Side-chain replacements in a minibinder for a DUF1659 protein

The surface covered by this binder combined one face of a helix, the loop following it and the neighbouring strands. It belonged to a DUF1659 domain-containing protein from Eubacteriales, and the binder was a helical design of 88 residues.

Target sequence: MAIERNVNSIGMKMVNNYGTVDGEVLRKSKTYKNVKAAATDAAIMATYKALDGLQQPAAENCYVVTTEELVETV

Starting binder: MSKKKRAKYERLKKEIGKKAVKALRKSKTLEEVAERFAGIRFDKFDELVELEDELPDDEPSLADVFVVLLAGGVPLKDIAKTLEKMAQ

Backbone model:
């Protein structure tokens, strides 16, 4: 019996700057789900830049978020 | 999602999808896609994304499908076809 770690999902997280509110910068994040394991970092960055072009807030950071499942094998 | 929000979502999805499809079909590279998308930046995209957060878990969102396909290296022409079908 062994415990294994399997990648369950990958997301692209964008941190967005909505400008100054009450003297402080308002930042919010959005994670786009279901990025495939074969996606390269270059393709993810290009996707991030494309999304930045569509949205009103200015994107400041691109993170890759990985969720892993711990599973027991028999 | 209410009936009002659903109707608004369908209108925004159609409008934004048509513009995105046009840009994708003119682009040869992901860099060109980003440049063309910056040229069509508009107020309604953020509203679309907020409405998509209210979609049922089993309904694909336009933004999520776009990210999956683009980050996955799917040819731009095929991405455009998929988005066009979604935005009808």
């Amino acid at each position: 019996m062994a415990i294994e770690r399997n990648v369950n999902s990958i997301g692209m997280k964008m941190v967005n700057n909505y400008g100054t509110v009450d003297g402080e910068v308002l930042r919010k994040s959005k994670t786009y789900k279901n990025v495939k394991a074969a996606a390269t970092d270059a393709a993810i960055m290009a996707t991030y830049k494309a999304l930045d072009g569509l949205q009103q807030p200015a994107a400041e950071n691109c993170y890759v978020v990985t969720t892993e499942e711990l599973v027991e094998t028999v | 999602m209410s009936k009002k929000k659903r109707a608004k979502y369908e209108r925004l999805k159609k409008e934004i999808g048509k513009k995105a499809v046009k840009a994708l079909r003119k682009s040869k590279t992901l860099e060109e896609v980003a440049e063309r998308f910056a040229g069509i930046r508009f107020d309604k995209f953020d509203e679309l994304v907020e409405l998509e957060d209210e979609l049922p878990d089993d309904e694909p969102s336009l933004a999520d499908v776009f990210v999956v396909l683009l980050a996955g290296g799917v040819p731009l022409k095929d991405i455009a076809k998929t988005l066009e079908k979604m935005a009808q």

No experiment stands behind these structures or binding outcomes; all are computed predictions. Each variant was made from, and compared with, the parent sequence, meaning the best design up to that point.

Our model estimated that A63->V greatly boosted binding. In binder helix 4, both alanine and valine rested against target Y32. The branched valine probably filled the space beside that ring more fully, outweighing some packing lost from binder helix 2. V63 was carried forward.

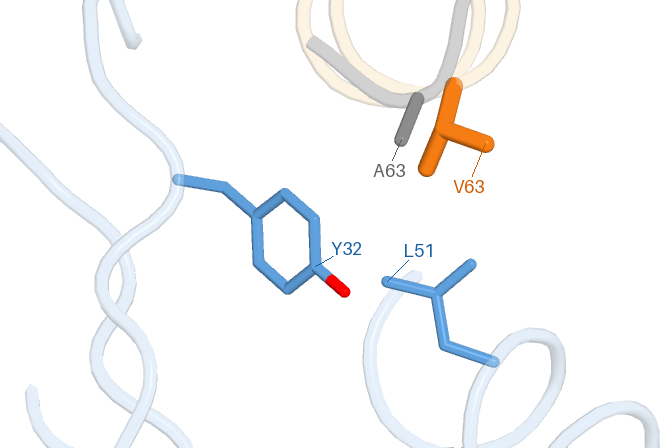
A63->V beside target Y32 and L51, with the old side chain gray, the new one orange and target residues blue. In every panel, a dashed line is a polar contact in that particular model; some don't hold up in repeat predictions, and the text doesn't count them.

When V67->S went into the binder, predicted affinity fell sharply. This helix 4 valine had touched M12 and Y32 on the target's strands and T47 and L51 on its helix. The variant could not be placed reliably, but a small polar serine would be expected to suit that largely nonpolar site poorly. Valine stayed.

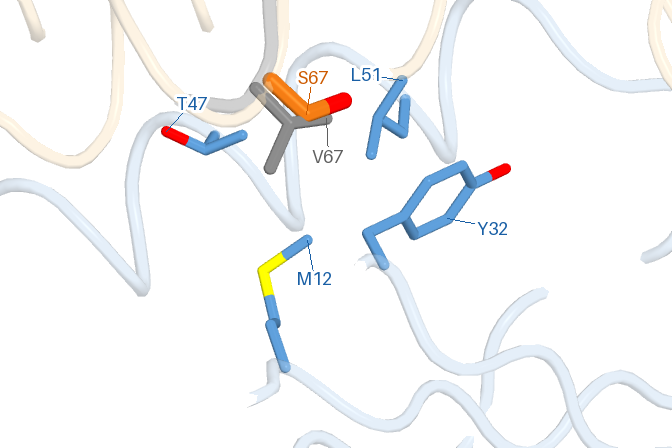
V67->S among target M12, Y32, T47 and L51.

Per the model, A38->G probably left recognition of the target intact. Either residue in binder helix 2 only grazed target G53, so the methyl group apparently contributed little. The parent sequence was unchanged.

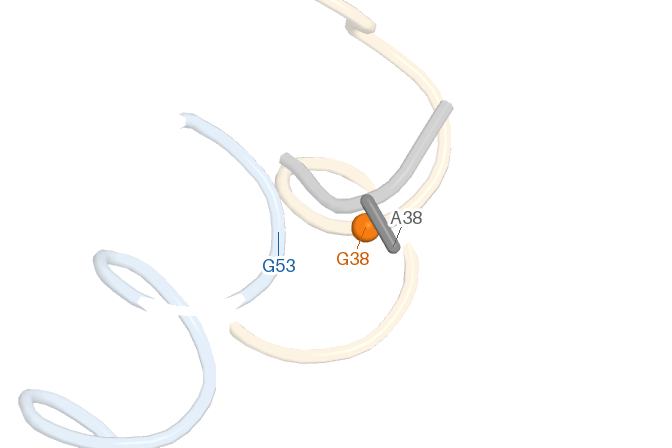
A38->G near target G53.

Set against the parent sequence, the F42->S variant was predicted to bind tighter. Phenylalanine in this binder loop had only brushed target L54, whereas serine formed a backbone-to-backbone hydrogen bond with it. Next door, binder R41 gained packing against target G53 and L54 and a hydrogen bond to the G53 backbone. Removing the bulky ring may have let the whole loop settle closer. S42 joined the parent sequence.

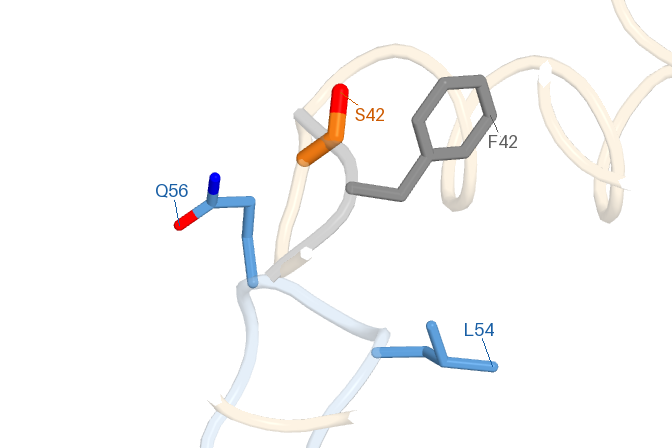
F42->S with target L54 and Q56.

The computed outcome of F37->W was a much less stable complex. From binder helix 2, phenylalanine had lain against target A50 and L54, and tryptophan retained only L54. Binder A34, S42 and F66 also lost contacts, suggesting that the larger ring disturbed the fit along the target helix. Phenylalanine was retained.

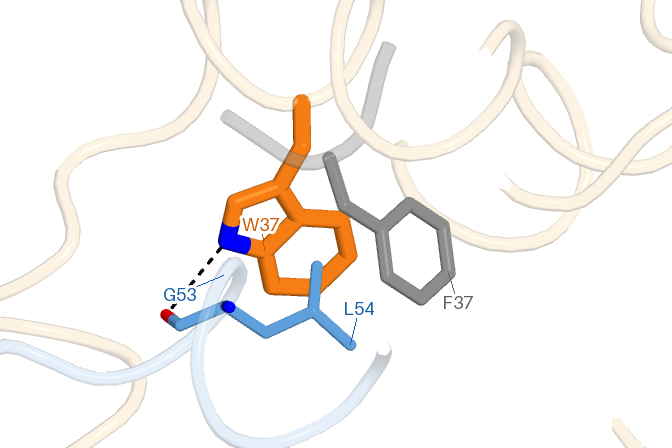
F37->W near target G53 and L54, with the old binder laid onto the new pose.

Our model estimated that F66->N together with L70->M left binding about the same. In binder helix 4, asparagine gave up the ring's packing on target A50 and L51 for a marginal touch on L51, while methionine preserved leucine's contact with target T47. The contacts did not explain why that loss was tolerated, and the pair was not adopted.

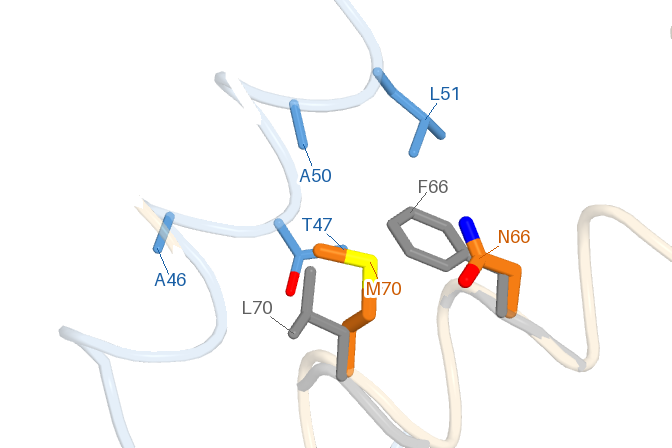
F66->N and L70->M with target A46, T47, A50 and L51.

With K81->R in the binder, predicted affinity held roughly level. This helix 5 replacement conserved the positive charge, and neither residue made a lasting contact with the target. Lysine stayed.

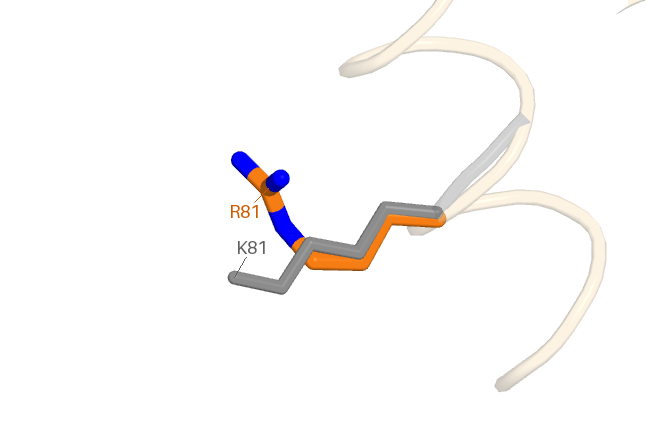
K81->R, with no target residue close enough to be drawn.

Per the model, F37->N combined with R41->P probably impaired recognition. Asparagine only skimmed target G53 and L54, where phenylalanine had packed against A50 and L54. The binder's loop arginine had lain along target G53 through Q56 and hydrogen-bonded to the backbones of D52, G53 and Q55; proline, which has no such donors, made no steady contact. Either loss could have been responsible, and both replacements were dropped.

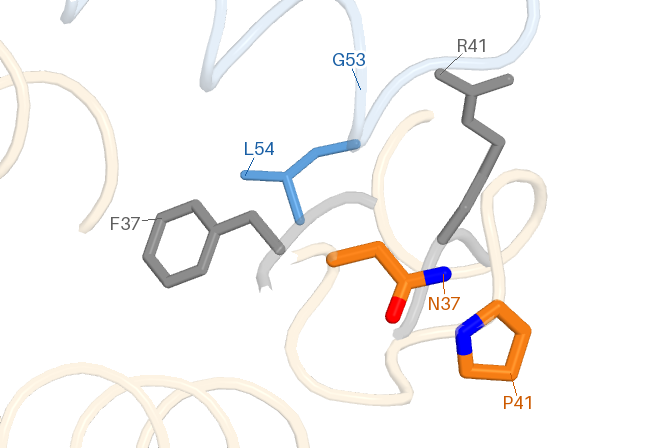
F37->N and R41->P near target G53 and L54, with the old binder laid onto the new pose.

Compared with the parent sequence, the D46->Y variant was predicted to bind far more weakly. Aspartate in binder helix 3 had sat against target Q55 and Q56, hydrogen-bonding to the Q56 backbone. Tyrosine reached target Y18 instead, and binder R41 and V67 lost contacts too. The target loop seemed to suit a short hydrogen-bond acceptor better than a large ring, and aspartate remained.

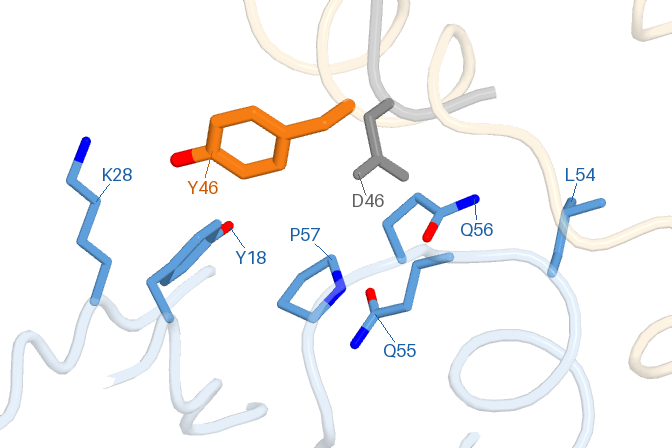
D46->Y with target Y18, K28 and L54 through P57.

The modelled outcome of A38->H was a complex of about equal stability. Like alanine and glycine, histidine scarcely reached target G53, which suggested a tolerant position at the rim. The binder's S42 backbone bond disappeared without evident cost. Histidine was not carried forward.

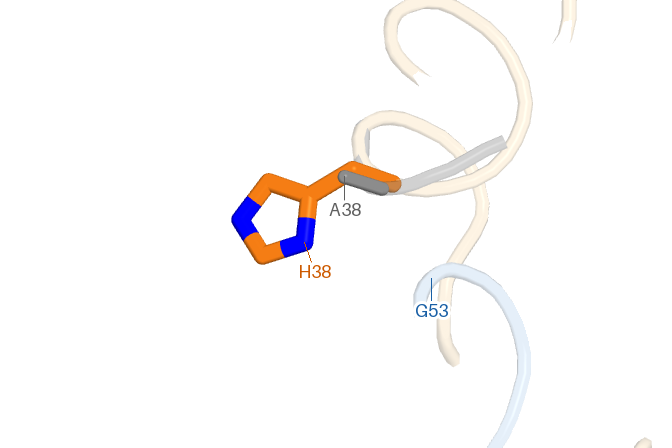
A38->H near target G53.

Our model estimated that V67->S, now made in the parent sequence containing S42, diminished binding. Serine lost valine's contact with target M12 and only grazed Y32, T47 and L51. The penalty was smaller than before, but it again pointed to a need for nonpolar bulk between the target's helix and strands. Valine was kept.

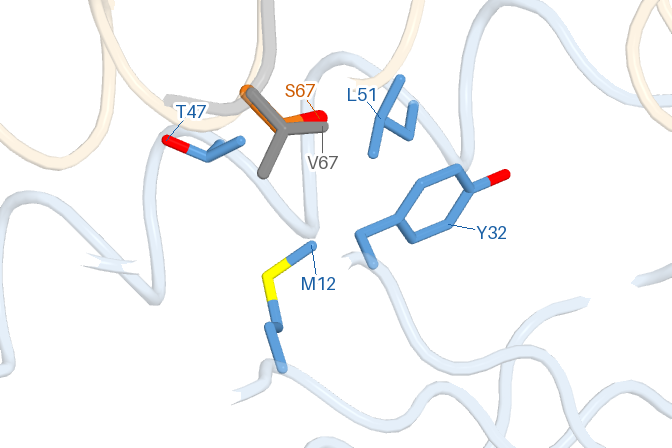
V67->S with target M12, Y32, T47 and L51.

When A71->Y was put into the binder, predicted affinity dropped steeply. This helix 4 alanine had packed against target I44 and made a backbone hydrogen bond to T47. Tyrosine touched target M12, N34, V35, I44 and T47 and bonded to the Y32 backbone, but the T47 bond was gone, as was binder V68's contact with target N34. The wider contact may have reflected crowding at a site sized for a methyl group. Alanine stayed.

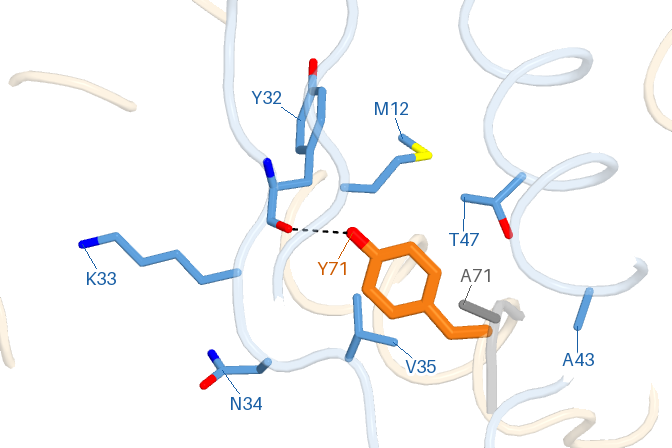
A71->Y among target M12, Y32 through V35, A43 and T47.

Per the model, D64->E probably left recognition much as it was. Aspartate in binder helix 4 had hardly met target Y32, while the longer glutamate hydrogen-bonded to target N34. Binder V63 gained contact with target L51, and the S42 backbone bond was lost. An exposed hydrogen bond competes with water, which may explain the lack of net gain. The parent sequence stood.

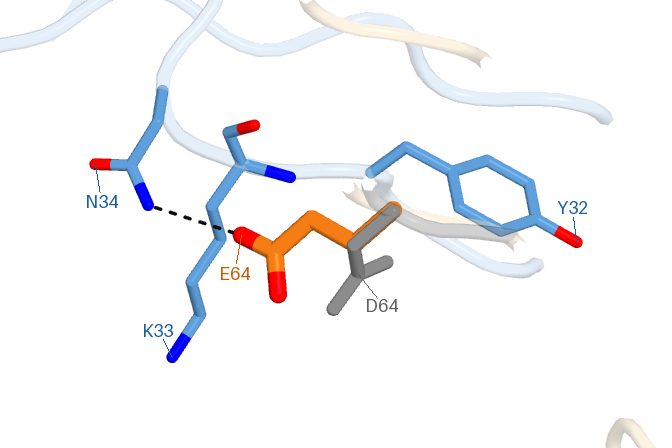
D64->E beside target Y32, K33 and N34.

Against the parent sequence, the variant carrying R41->V and F45->M was predicted to bind much more weakly. Arginine had supplied hydrogen bonds to the end of the target helix, and phenylalanine in binder helix 3 had covered target L54 and Q55. No dependable pose emerged for the variant. A valine side chain cannot make those bonds, but methionine's share of the loss was unknown. Neither was kept.

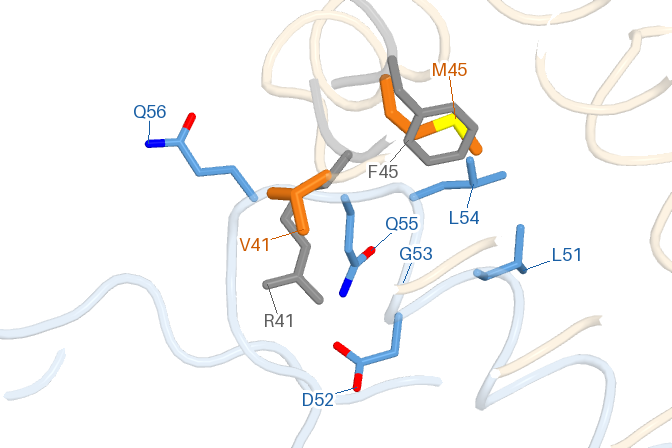
R41->V and F45->M with target L51 through Q56.

The computed outcome of A34->L was essentially unchanged stability of the complex. Alanine in binder helix 2 had touched target K49, and leucine reached A50 as well, while the binder's S42 backbone bond was lost. There appeared to be room for a larger side chain but little reward, and alanine remained.

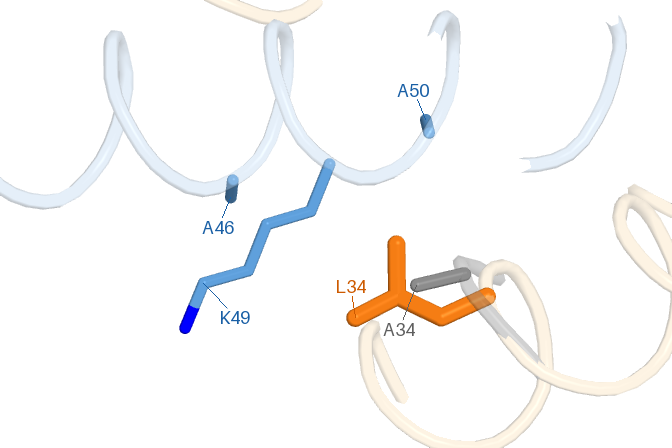
A34->L beside target A46, K49 and A50.

Our model estimated that A34->L paired with R41->L greatly diminished binding. The variant had no trustworthy pose from which to read contacts. Because A34->L alone had been neutral, the loop replacement was the likely cause: leucine offers a nonpolar surface but lacks arginine's reach and its donors for target backbone carbonyls. The pair was discarded.

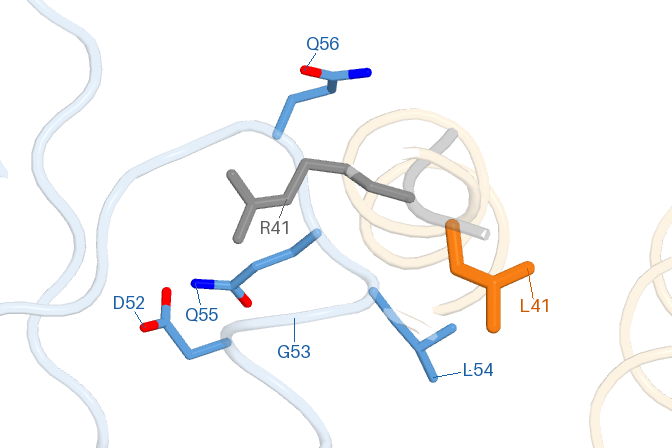
R41->L near target D52 through Q56, with the variant laid onto the earlier design's pose.

When F45->Y and D64->N entered the binder together, predicted affinity rose. Tyrosine kept phenylalanine's contacts with target L54 and Q55. Asparagine, where aspartate had only brushed target Y32, packed against Y32 and K33 and hydrogen-bonded to the K33 backbone. Its neutral amide can both donate and accept hydrogen bonds, which plausibly suited an exposed strand. Binder V63 also gained contact with target L51. This comparison could not divide the credit, and both replacements were carried forward.

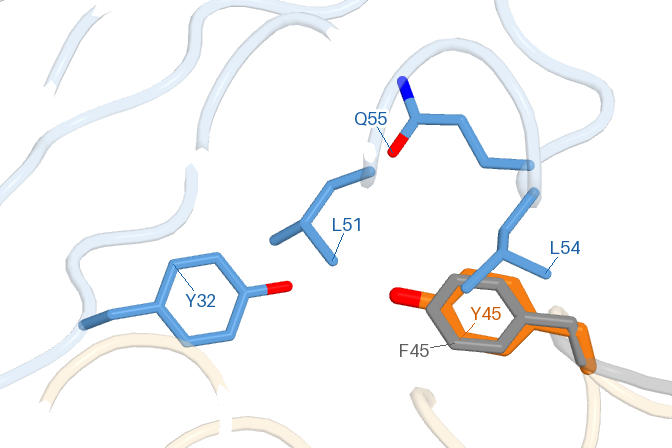
F45->Y with target Y32, L51, L54 and Q55.

Per the model, Y45->H probably impaired recognition. Histidine met the same target residues, L54 and Q55, so the contacts did not explain the decline. Its smaller, more polar ring may have covered the leucine less well. Tyrosine stayed.

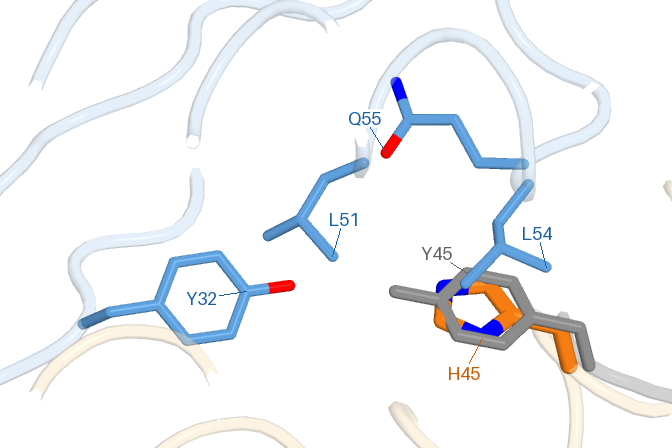
Y45->H with target Y32, L51, L54 and Q55.

The Y45->F variant and the parent sequence were predicted to bind about equally. Both rings lay against target L54 and Q55, although binder V49 lost its contact with target K30. Since this reversion removed the hydroxyl while retaining N64, it pointed to D64->N as the main source of the earlier gain. The parent sequence kept Y45.

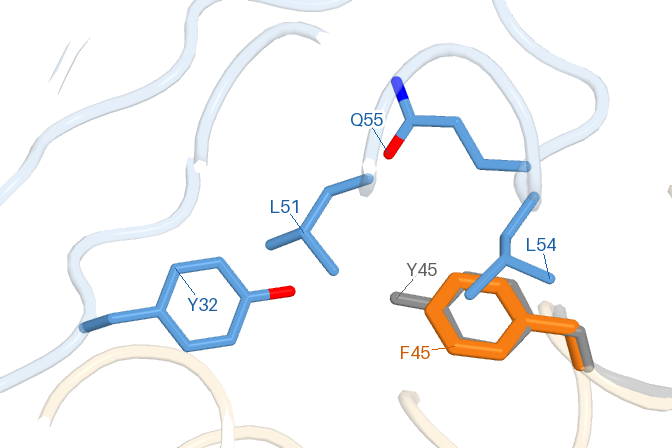
Y45->F with target Y32, L51, L54 and Q55.

The best design overall carried A63->V, F42->S, F45->Y and D64->N. It was predicted to bind far better than the starting binder, and its interface was modelled with confidence.

Final binder: MSKKKRAKYERLKKEIGKKAVKALRKSKTLEEVAERFAGIRSDKYDELVELEDELPDDEPSLVNVFVVLLAGGVPLKDIAKTLEKMAQ

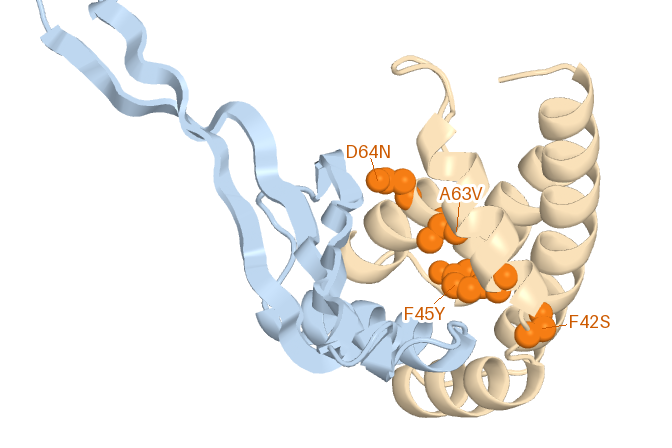
The whole final complex, with the target pale blue, the binder pale orange and side chains that differ from the start as orange spheres.

The predictions favored a closely fitted binder helix 4 between the target's helix and strands: valines at 63 and 67 against target Y32 and L51, a small alanine at 71, and asparagine at 64 to meet the target K33 backbone. Around target L54 they favored phenylalanine at binder position 37 and phenylalanine or tyrosine at 45. Where the target helix turned into a loop, they preferred polar partners on the binder, namely arginine at 41 and aspartate at 46, with serine in place of a ring at 42. That serine's backbone bond was absent from the best design, so its small size may have mattered more.

Binder positions 34, 38 and 81 tolerated the single replacements tried, as did 66 and 70 when changed together. The predictions argued against oversized rings at 37, 46 and 71, serine at 67, histidine at 45 and, on the evidence of paired replacements only, giving up the arginine at 41.